# A minibinder for a pyridoxamine 5'-phosphate oxidase domain protein

Our target is a pyridoxamine 5'-phosphate oxidase N-terminal domain-containing protein from Arcobacteraceae.

Target sequence: MTKDLNEFLKDFKSVNISTLDEKGNPFSSYAPFIKIEDKYYVYISDMAKHTSNLKRKDICSLFFAEDESTCSNIFARKRAMVQCNVKKIEQDSQNEESKLSAFKVKFGDKMIDMLKGMQDFHVFEFTPFYGEAVFGFGKAYNLGGDDFSQFVNRPSTNNSSGHGHGSK

Starting minibinder: MDEKKIKEIKGEYARAIIQGKPEKAEKEWAGYDEDVIEEGKRRLREFIKDDPEFLEALKDLINQ

In silico complex, binder last:
């Protein structure tokens, strides 16, 4: 059984991102990402619309789902979502350098160095404030605890067939 | 040869090609040593040989 969110995410290379466009409508996109402690990071270009959206409104949602091809029952597809506050990391700062080093470990030096040389890429930091994970029927959790990655049982009625601890 | 300028030209050339405006980037290089400019372009071409779909993949990622 999946121990925590980090175990679920260990093989994910990219994330689905929900942002708000300039009219306030939902906008779906994706990006390669890294996770460090409780925070998520993407490295995205000024040429992409989701970059403009994040500069305008500093909130987003991140969504992860297992591949459909490995899912035995689509109604119970394993998935996780976090809602996040957004911060742009200053270019050419020590903080940016630290995050780009982590991107290089995951995605390779040559690609990250090329994107850095283009000069219009920005690191955005996503800090979760609410999260949910579902790992099949009756296995629905909130996220919390260390690194905002621990499964926390949701409240349920004690007269139902709840699967967690039956806590409130 | 100026390694910092060569690397900057490589990245700027890639961005300019993706934007469909390679001649705009060349205007910004006015006054640079021609050997430096050509080396930056050459390094981008070599990078693309190693990953021939790089520019198209990046365009796709940016245009979502």
């Amino acid at each position: 059984m999946t121990k925590d969110l980090n175990e679920f995410l260990k093989d994910f290379k990219s994330v689905n991102i929900s942002t708000l466009d300039e009219k306030g409508n939902p906008f779906s996109s994706y990006a390669p990402f890294i996770k460090i402690e409780d925070k998520y990071y993407v490295y995205i270009s000024d040429m992409a619309k989701h970059t403009s959206n994040l500069k305008r409104k500093d909130i987003c949602s991140l969504f992860f789902a297992e591949d459909e091809s490995t899912c035995s029952n689509i109604f119970a597809r394993k998935r996780a979502m976090v809602q996040c506050n957004v911060k742009k990391i200053e270019q050419d700062s020590q903080n940016e350098e630290s995050k780009l080093s982590a991107f290089k470990v995951k995605f390779g030096d040559k690609m990250i160095d090329m994107l850095k040389g283009m000069q219009d890429f920005h690191v955005f930091e996503f800090t979760p404030f609410y999260g949910e994970a579902v790992f099949g029927f009756g296995k629905a959790y909130n996220l919390g605890g260390d690194d905002f990655s621990q499964f926390v049982n949701r409240p349920s009625t004690n007269n139902s067939s709840g699967h967690g601890h039956g806590s409130k | 040869m100026d390694e910092k300028k060569i690397k900057e030209i490589k990245g700027e050339y890639a961005r300019a090609i993706i934007q469909g405006k390679p001649e705009k980037a060349e205007k910004e290089w006015a006054g640079y040593d021609e050997d430096v400019i050509e080396e930056g372009k050459r390094r981008l071409r070599e990078f693309i040989k190693d990953d021939p779909e790089f520019l198209e993949a990046l365009k796709d990622l940016i245009n979502q």

Every structure and outcome here is a computed prediction, and none has been checked by experiment.

## The binder's fourth helix and its surroundings

We begin with Lys7Asn/Asp51Phe/Leu61Met, and the modelled interaction gets stronger. In a binder loop, Asp51 has no steady partner, whereas Phe51 rests against the target's Lys110 and Met111. On the fourth helix, Met61 trades leucine's contact with target Tyr30 for Leu115 and Phe121, while Asn7, on the first, just grazes target Gly117. The binder's Asp50 also gains a salt bridge to Lys110, and its Phe47 and Phe54 extend their packing. Broader hydrophobic contact is a plausible explanation, though we cannot credit any single edit. We keep all three.

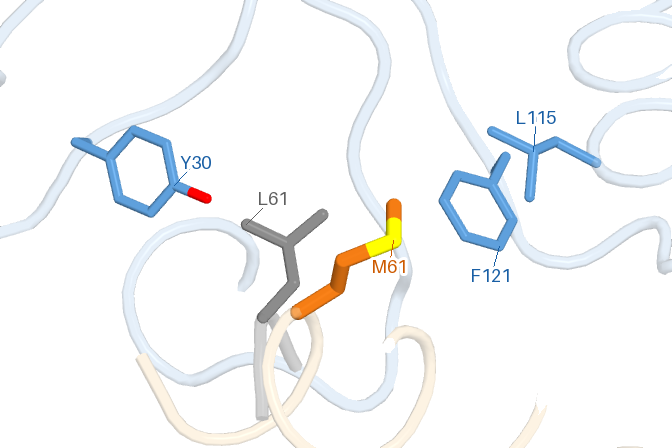
Leu61Met, with the old side chain in gray, the new one in orange, and target Tyr30, Leu115 and Phe121 in blue. Dashes in these pictures mark polar contacts in a single prediction; only those that persist from model to model count as bonds in the text.

Next comes Glu8Asp/Asp50Ala, which weakens the predicted interaction. Glu8, on the first helix, lies against target Gln119, and the shorter aspartate hardly reaches it. Alanine on the third helix has no charge to pair with target Lys110, so that salt bridge disappears. Either loss could matter, and we keep neither edit.

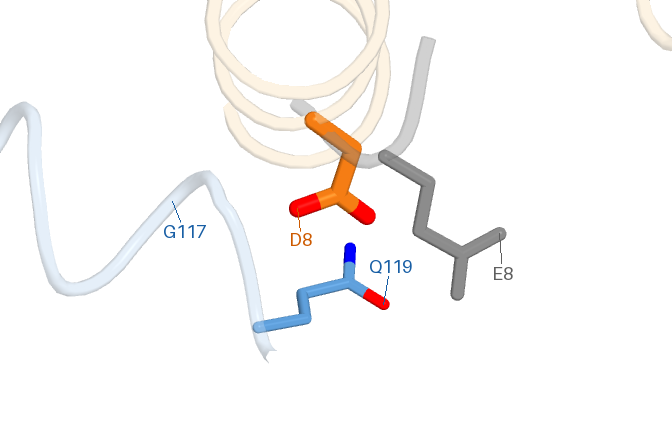
Glu8Asp beside target Gly117 and Gln119.

With Asn7Ser/Met61Val, the modelled interaction is weaker than in the best design so far. Serine skims target Gly117 much as asparagine does, but the short, branched valine loses methionine's contacts with target Leu115 and Phe121. The binder's terminal Gln64 also lets go of target Tyr30. That points toward position 61 without isolating it, and we discard both edits.

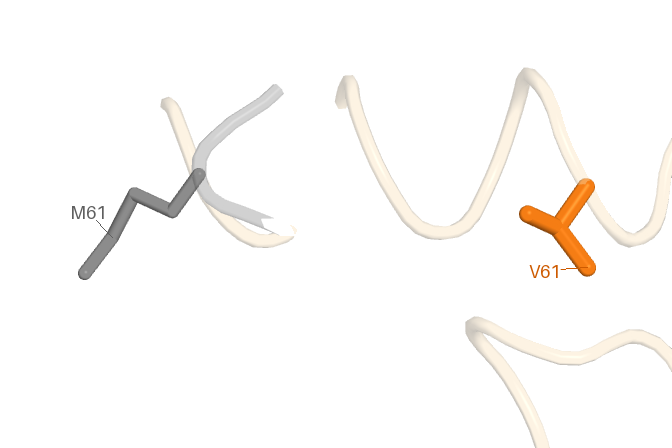
Met61Val, with the old binder laid onto the new pose and no target residue close enough to draw.

Round four tries Asn7Met/Phe54Trp/Met61Tyr, and the computed interaction weakens. The binder can no longer be placed reliably, so we have only the old contacts to reason from. Its Phe54 sits among target Met111, Met114 and Leu115, and its Met61 also meets Leu115. Bulkier rings may crowd this patch. The round-one design stays.

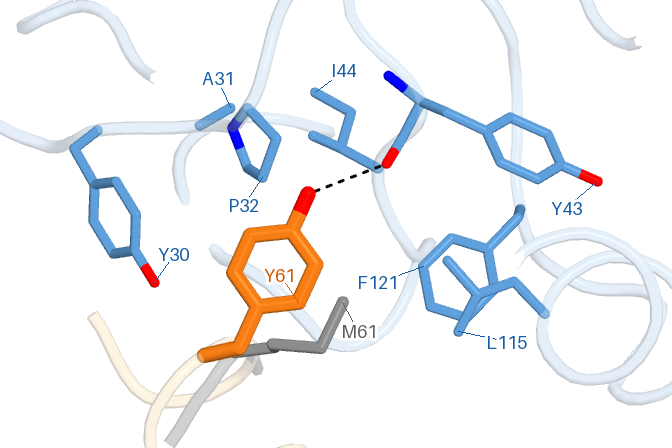
Met61Tyr amid target residues including Tyr30, Tyr43, Leu115 and Phe121.

Now take Gly31Ser/Ile62Val: the modelled interaction strengthens. Binder position 31 lies in a loop, with no lasting target contact before or after. On the fourth helix, valine touches target Met47 just as isoleucine does. The contacts do not explain this gain, but both edits go forward.

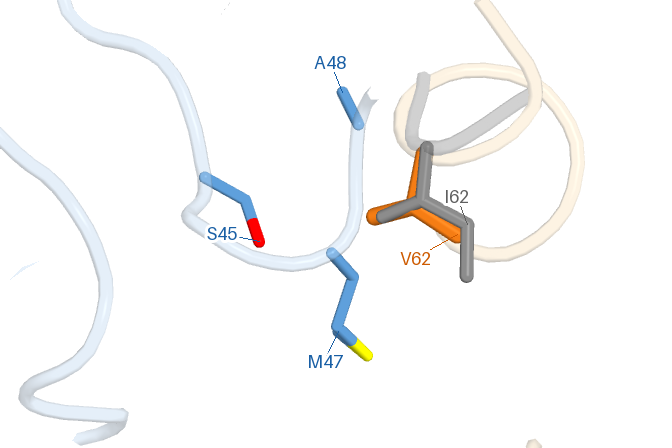
Ile62Val near target Ser45, Met47 and Ala48.

## The binder's C-terminus and the target's methionines

Asn7Leu/Gly11Leu/Gln64Trp makes the predicted interaction far weaker, and the pose becomes uncertain. Consider what Gln64 does in the best design so far. It nestles against target Ser29, Tyr30 and His50, hydrogen-bonds to the Tyr30 backbone, and uses its own backbone to bond with those of Lys49 and His50. Tryptophan may not fit that arrangement. Meanwhile, binder Gly11 lies close to target Met114, Gly117 and Met118, probably leaving little room for leucine. We drop these edits.

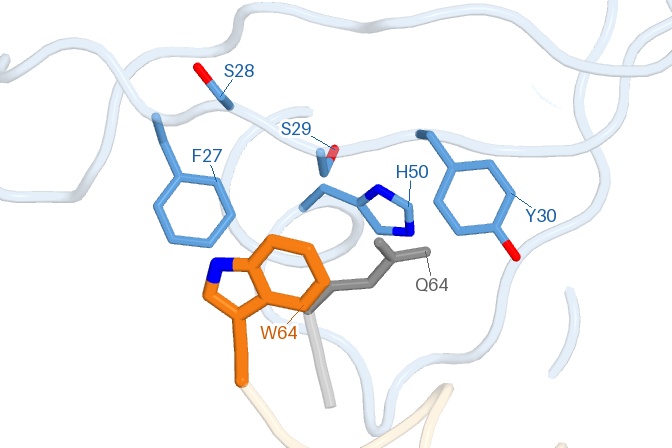
Gln64Trp with target Phe27, Ser28, Ser29, Tyr30 and His50.

In round seven, Ile18Leu/Phe47Asn/Met61Gly weakens the modelled interaction sharply, leaving no trustworthy pose. Beforehand, Phe47 on the binder's third helix covers target Lys110, Met111 and Met114, Ile18 meets target Met47, and Met61 meets target Phe121. A small polar asparagine is an unlikely substitute for the ring, and glycine both removes a side chain and tends to loosen a helix. Nothing carries forward.

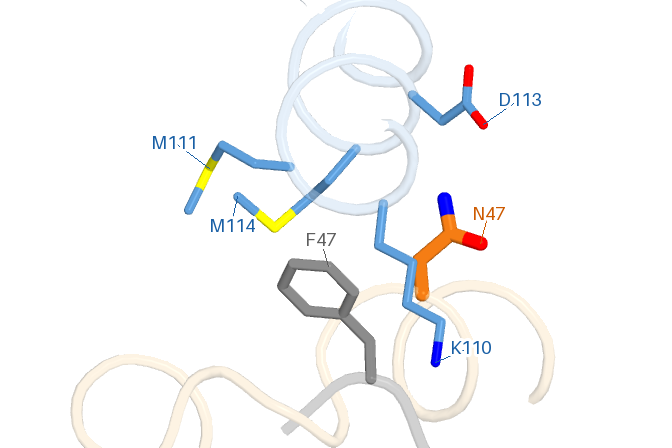
Phe47Asn facing target Lys110, Met111, Asp113 and Met114.

What about Arg15Gln/Gln19Val/Met61Glu? The computed interaction is much weaker, with no dependable placement. On the first helix, Arg15 lies along target Met47 and Met118, hydrogen-bonds to the Met118 backbone and forms a salt bridge with Asp120. Glutamine has neither that reach nor that charge. Valine replaces another partner of target Met47, and glutamate puts a charge where methionine meets target Phe121. Any of these could hurt, and all are set aside.

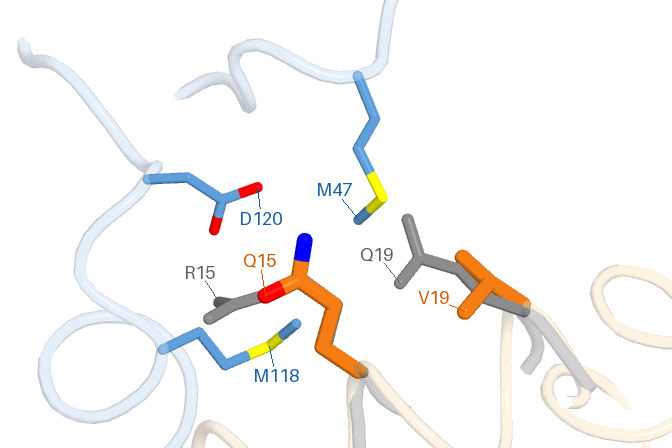
Arg15Gln/Gln19Val laid onto the earlier design's pose, with target Met47, Met118 and Asp120.

We turn to Glu8Gln/Phe47Val/Gln64Ser, and the modelled interaction again becomes far weaker. The new pose is too uncertain to read. Valine probably cannot span the target's Lys110, Met111 and Met114 as phenylalanine does, and serine may be too short to reach the backbone of target Tyr30. The edit at position 8 also alters a partner of target Gln119. We stay with the round-five design.

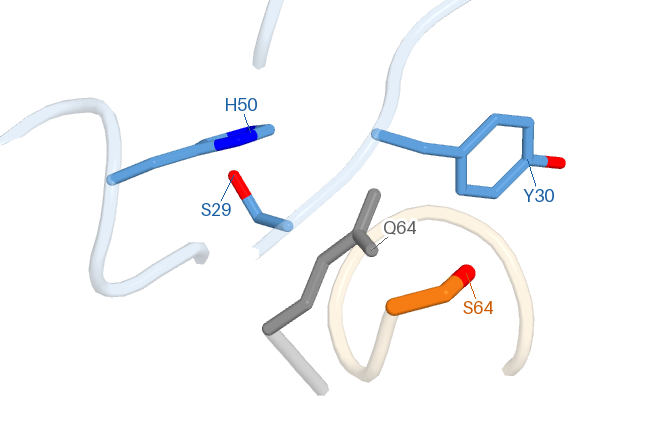
Gln64Ser alongside target Ser29, Tyr30 and His50.

Round ten brings Arg15Tyr/Phe47Glu/Val62Leu and a weaker predicted interaction. Tyr15 gives up arginine's salt bridge but hydrogen-bonds to target Ser45 and Asp120 while still lying against Met47 and Met118. Leu62 keeps valine's contact with target Met47. Glu47, however, retains only target Met114, losing Lys110 and Met111, and the binder's Glu8, Lys10 and Ile18 lose contacts too. A carboxylate on that greasy patch is a reasonable suspect, although the edits are not separated. We reject the set.

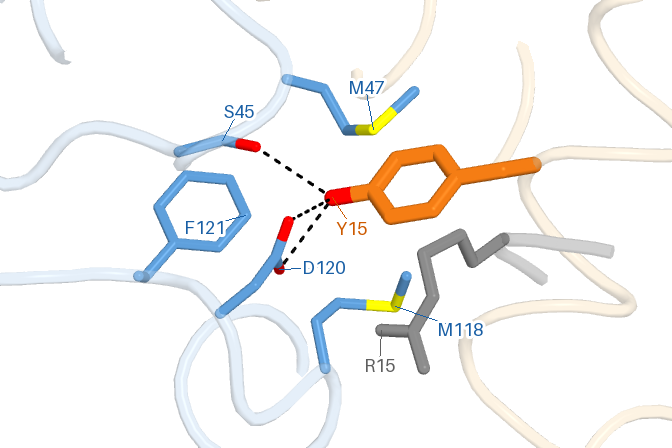
Arg15Tyr among target Ser45, Met47, Met118, Asp120 and Phe121.

## The binder's first helix and the surrounding scaffold

Lys10Leu, on its own, strengthens the modelled interaction. Both side chains touch target Met114 from the first helix, but leucine offers an uncharged hydrocarbon surface, which probably suits methionine better. The interface also adjusts: binder Asn7 settles against target Gly117, while Glu8 and Met61 ease away from target Gln119 and Phe121, respectively. Here the credit does belong to one edit, and Leu10 joins the best design so far.

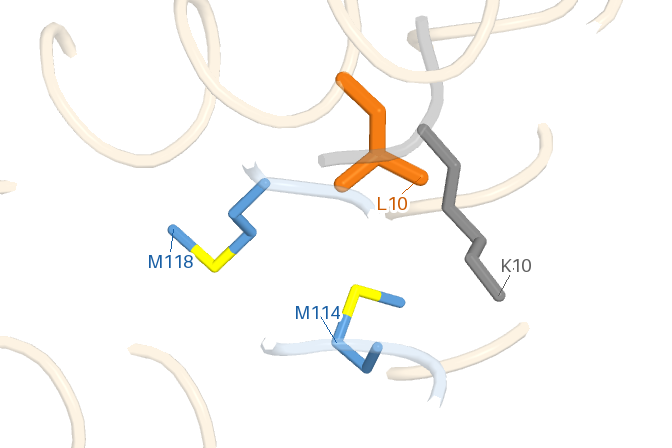
Lys10Leu next to target Met114 and Met118.

With Arg15Tyr/Ile18Met/Phe51Ile, the computed interaction weakens greatly, and the binder's position is unresolved. These edits remove arginine's salt bridge to target Asp120, change a partner of target Met47, and take away the ring that covers target Lys110 and Met111. Isoleucine is still hydrophobic, but it may lack the broad face that patch needs. We cannot apportion the blame, and we keep none of them.

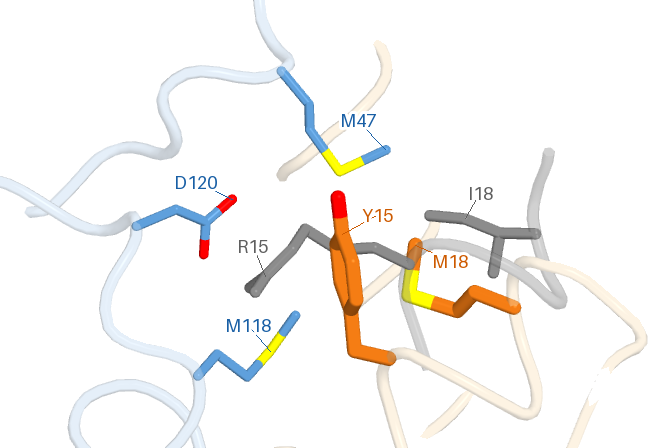
Arg15Tyr/Ile18Met with target Met47, Met118 and Asp120.

Phe47Asp/Val62Ala/Gln64Asn leaves the modelled interaction much weaker. Like glutamate before it, Asp47 holds only target Met114. Ala62 still touches target Met47, while Asn64 lies against target Phe27 and Ser29 without any of glutamine's hydrogen bonds. The binder's Leu10 also loses Met114. A few new contacts appear elsewhere, but they apparently cannot offset the losses at the hydrophobic patch and the C-terminus. These edits are dropped.

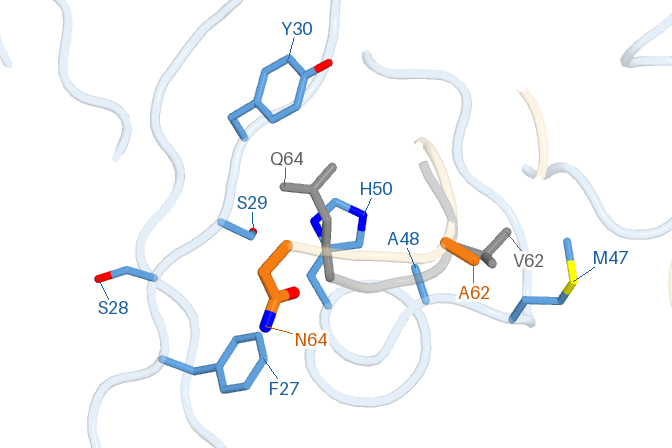
Val62Ala/Gln64Asn near target residues including Phe27, Ser29, Tyr30, Met47 and His50.

Round fourteen is Ala30Ser, and the predicted interaction is essentially unchanged. This position on the binder's second helix makes no steady target contact with either side chain, so the added hydroxyl seems to have little to offer the interface. We keep alanine.

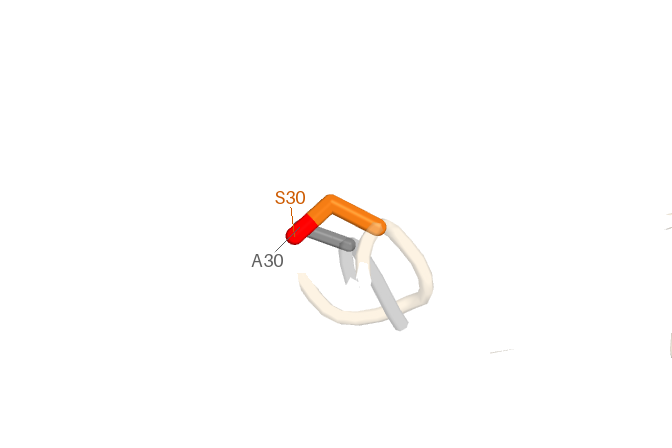
Ala30Ser, with no target residue near enough to be shown.

Next, Arg15Tyr/Glu53Asp/Glu56Asp gives us a stronger modelled interaction. Tyrosine replaces arginine's salt bridge and backbone bond with hydrogen bonds to target Ser45 and Asp120, and it rests against Met47, Met118 and Asp120. An aromatic ring with a polar tip seems well matched to this mixed surface, even though binder Ile18 and Gln19 lose touch with Met47.

Remember that Tyr15 has already appeared in two losing combinations, each of which also removed an interface phenylalanine. Its companions here, in a loop and on the fourth helix, have no steady target contact, though they could act indirectly. Tyrosine is the likeliest contributor, and all three edits go forward.

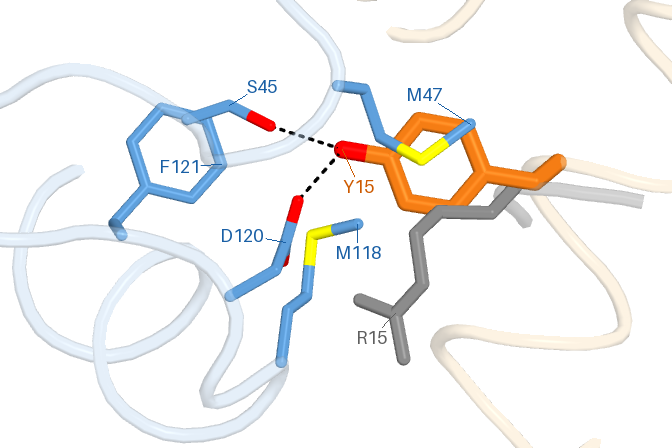
Arg15Tyr surrounded by target Ser45, Met47, Met118, Asp120 and Phe121.

Under Leu10Tyr/Gly11Ile/Val62Ala, the computed interaction becomes far weaker. Tyr10 still meets target Met114, Ala62 still meets target Met47, and Ile11 presses on target Gly117 and Met118, where glycine only brushes Met118. Yet binder Tyr15 loses its hydrogen bond to target Ser45, and Gln64 loses its bond to the target's Tyr30 backbone. Added bulk on the first helix may shift the whole binder, so that a new local contact costs others farther away. We discard the set.

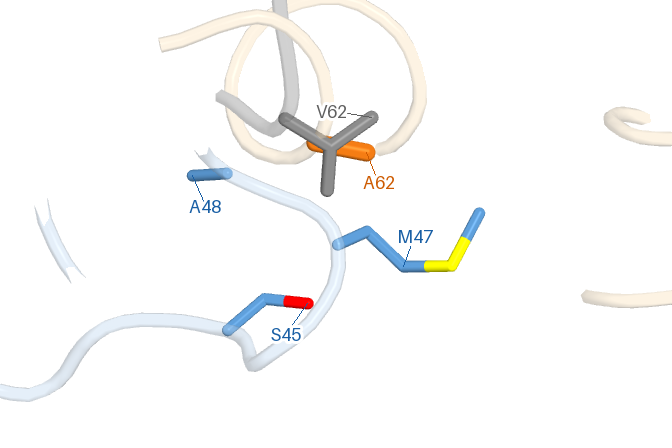
Val62Ala beside target Ser45, Met47 and Ala48.

Round seventeen, Lys4His/Asn7Tyr/Leu10Phe, weakens the modelled interaction markedly. All three edits sit on the first helix. His4 scarcely reaches target Gln119, which lysine lies against. Tyr7 adds target Met114 to the existing Gly117 contact, and Phe10 stays on Met114, while binder Phe54 loses target Leu115. Two rings may crowd that methionine, but these modest changes do not fully explain so large a drop. The best design so far stands.

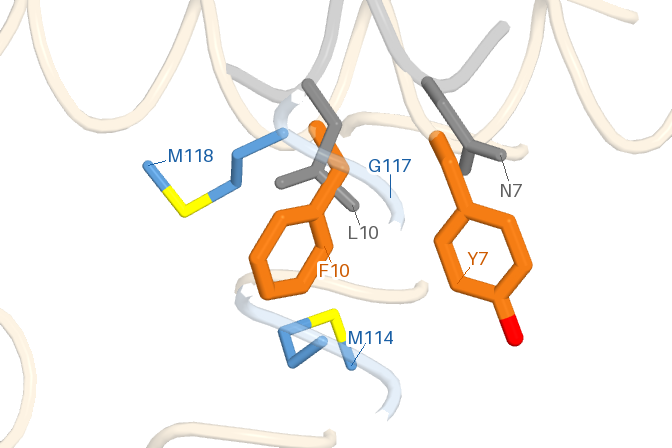
Asn7Tyr/Leu10Phe with target Met114, Gly117 and Met118.

## Around the target's Leu115 and Phe121

Now consider Met61Trp/Gln64Asn: the predicted interaction is far weaker, and no reliable pose emerges. In the best design so far, Met61 only lightly touches target Ala48, Leu115 and Phe121, but that need not mean there is room for a rigid indole. Asparagine keeps glutamine's amide on a shorter arm, which may upset the hydrogen bonds around target Tyr30 and His50. Neither edit is retained.

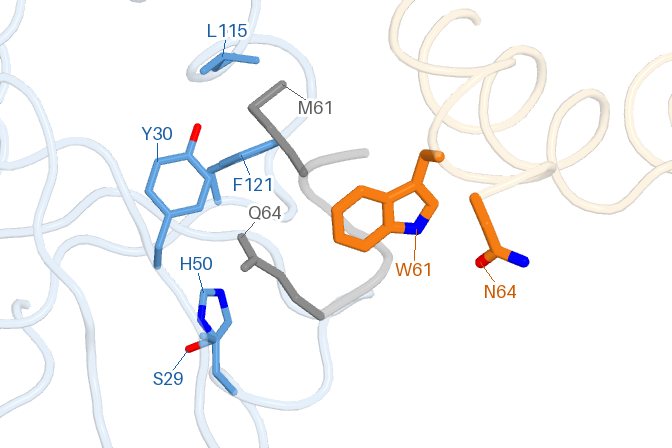
Met61Trp/Gln64Asn laid onto the earlier design's pose, with target Ser29, Tyr30, His50, Leu115 and Phe121.

With Tyr15His/Phe51Leu/Phe54Leu, the modelled interaction gets much weaker. His15 preserves tyrosine's packing partners and its hydrogen bond to target Asp120, but loses the bond to Ser45. Leu51 still touches target Lys110 and Met111, whereas Leu54 no longer reaches target Leu115. Binder Phe47 and Leu58 also lose target Met111 and Phe121, respectively, despite some gains nearby. The smaller side chains probably fill this surface less well, and we leave them behind.

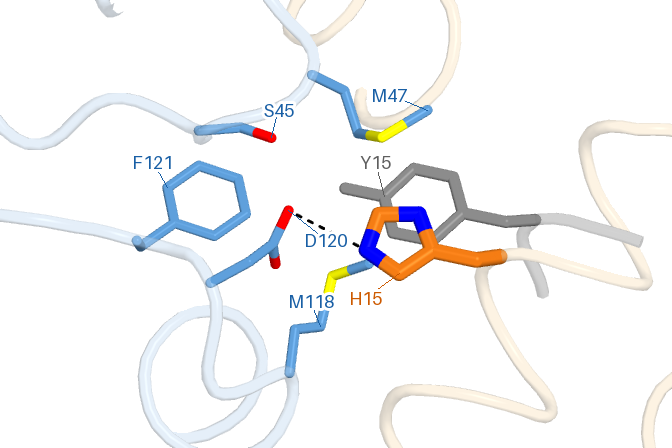
Tyr15His among target Ser45, Met47, Met118, Asp120 and Phe121.

## The whole interface

The best design overall comes from round fifteen. It carries Lys7Asn/Lys10Leu/Arg15Tyr/Gly31Ser/Asp51Phe/Glu53Asp/Glu56Asp/Leu61Met/Ile62Val. Its modelled interaction is far stronger than the starting design's, and its interface is predicted with confidence.

Final sequence: MDEKKINEILGEYAYAIIQGKPEKAEKEWASYDEDVIEEGKRRLREFIKDFPDFLDALKDMVNQ

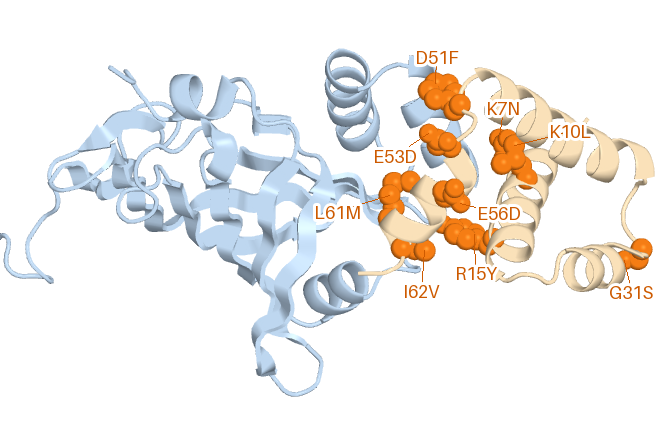
The final complex, with the target in pale blue, the binder in pale orange, and side chains that differ from the start as orange spheres.

So what does this target want? The predictions favor broad hydrophobic cover for its methionine-rich surface. That means phenylalanines at binder positions 47, 51 and 54 over target Lys110, Met111, Met114 and Leu115, with binder Asp50 alongside to pair with the lysine. Aliphatic side chains complete the cover: Leu10 on target Met114, Leu58 on target Met118 and Phe121, and Val62 on target Met47.

They also favor polar groups with enough reach. Binder Tyr15 links target Ser45 and Asp120 while lying against Met47 and Met118, and binder Gln64 ties the C-terminus to the target backbone at Tyr30, Lys49 and His50. Where space appears limited, the preferred binder residues are a modest Asn7, a tiny Gly11 and a flexible Met61.

The predictions disfavor small or charged replacements for binder Phe47, bulky residues at positions 7 and 11, large rings at 61, and the replacements tried for Gln64. Those warnings come from combined edits, so treat them as patterns. Only the predicted gain from leucine at position 10 is shown by an edit made alone.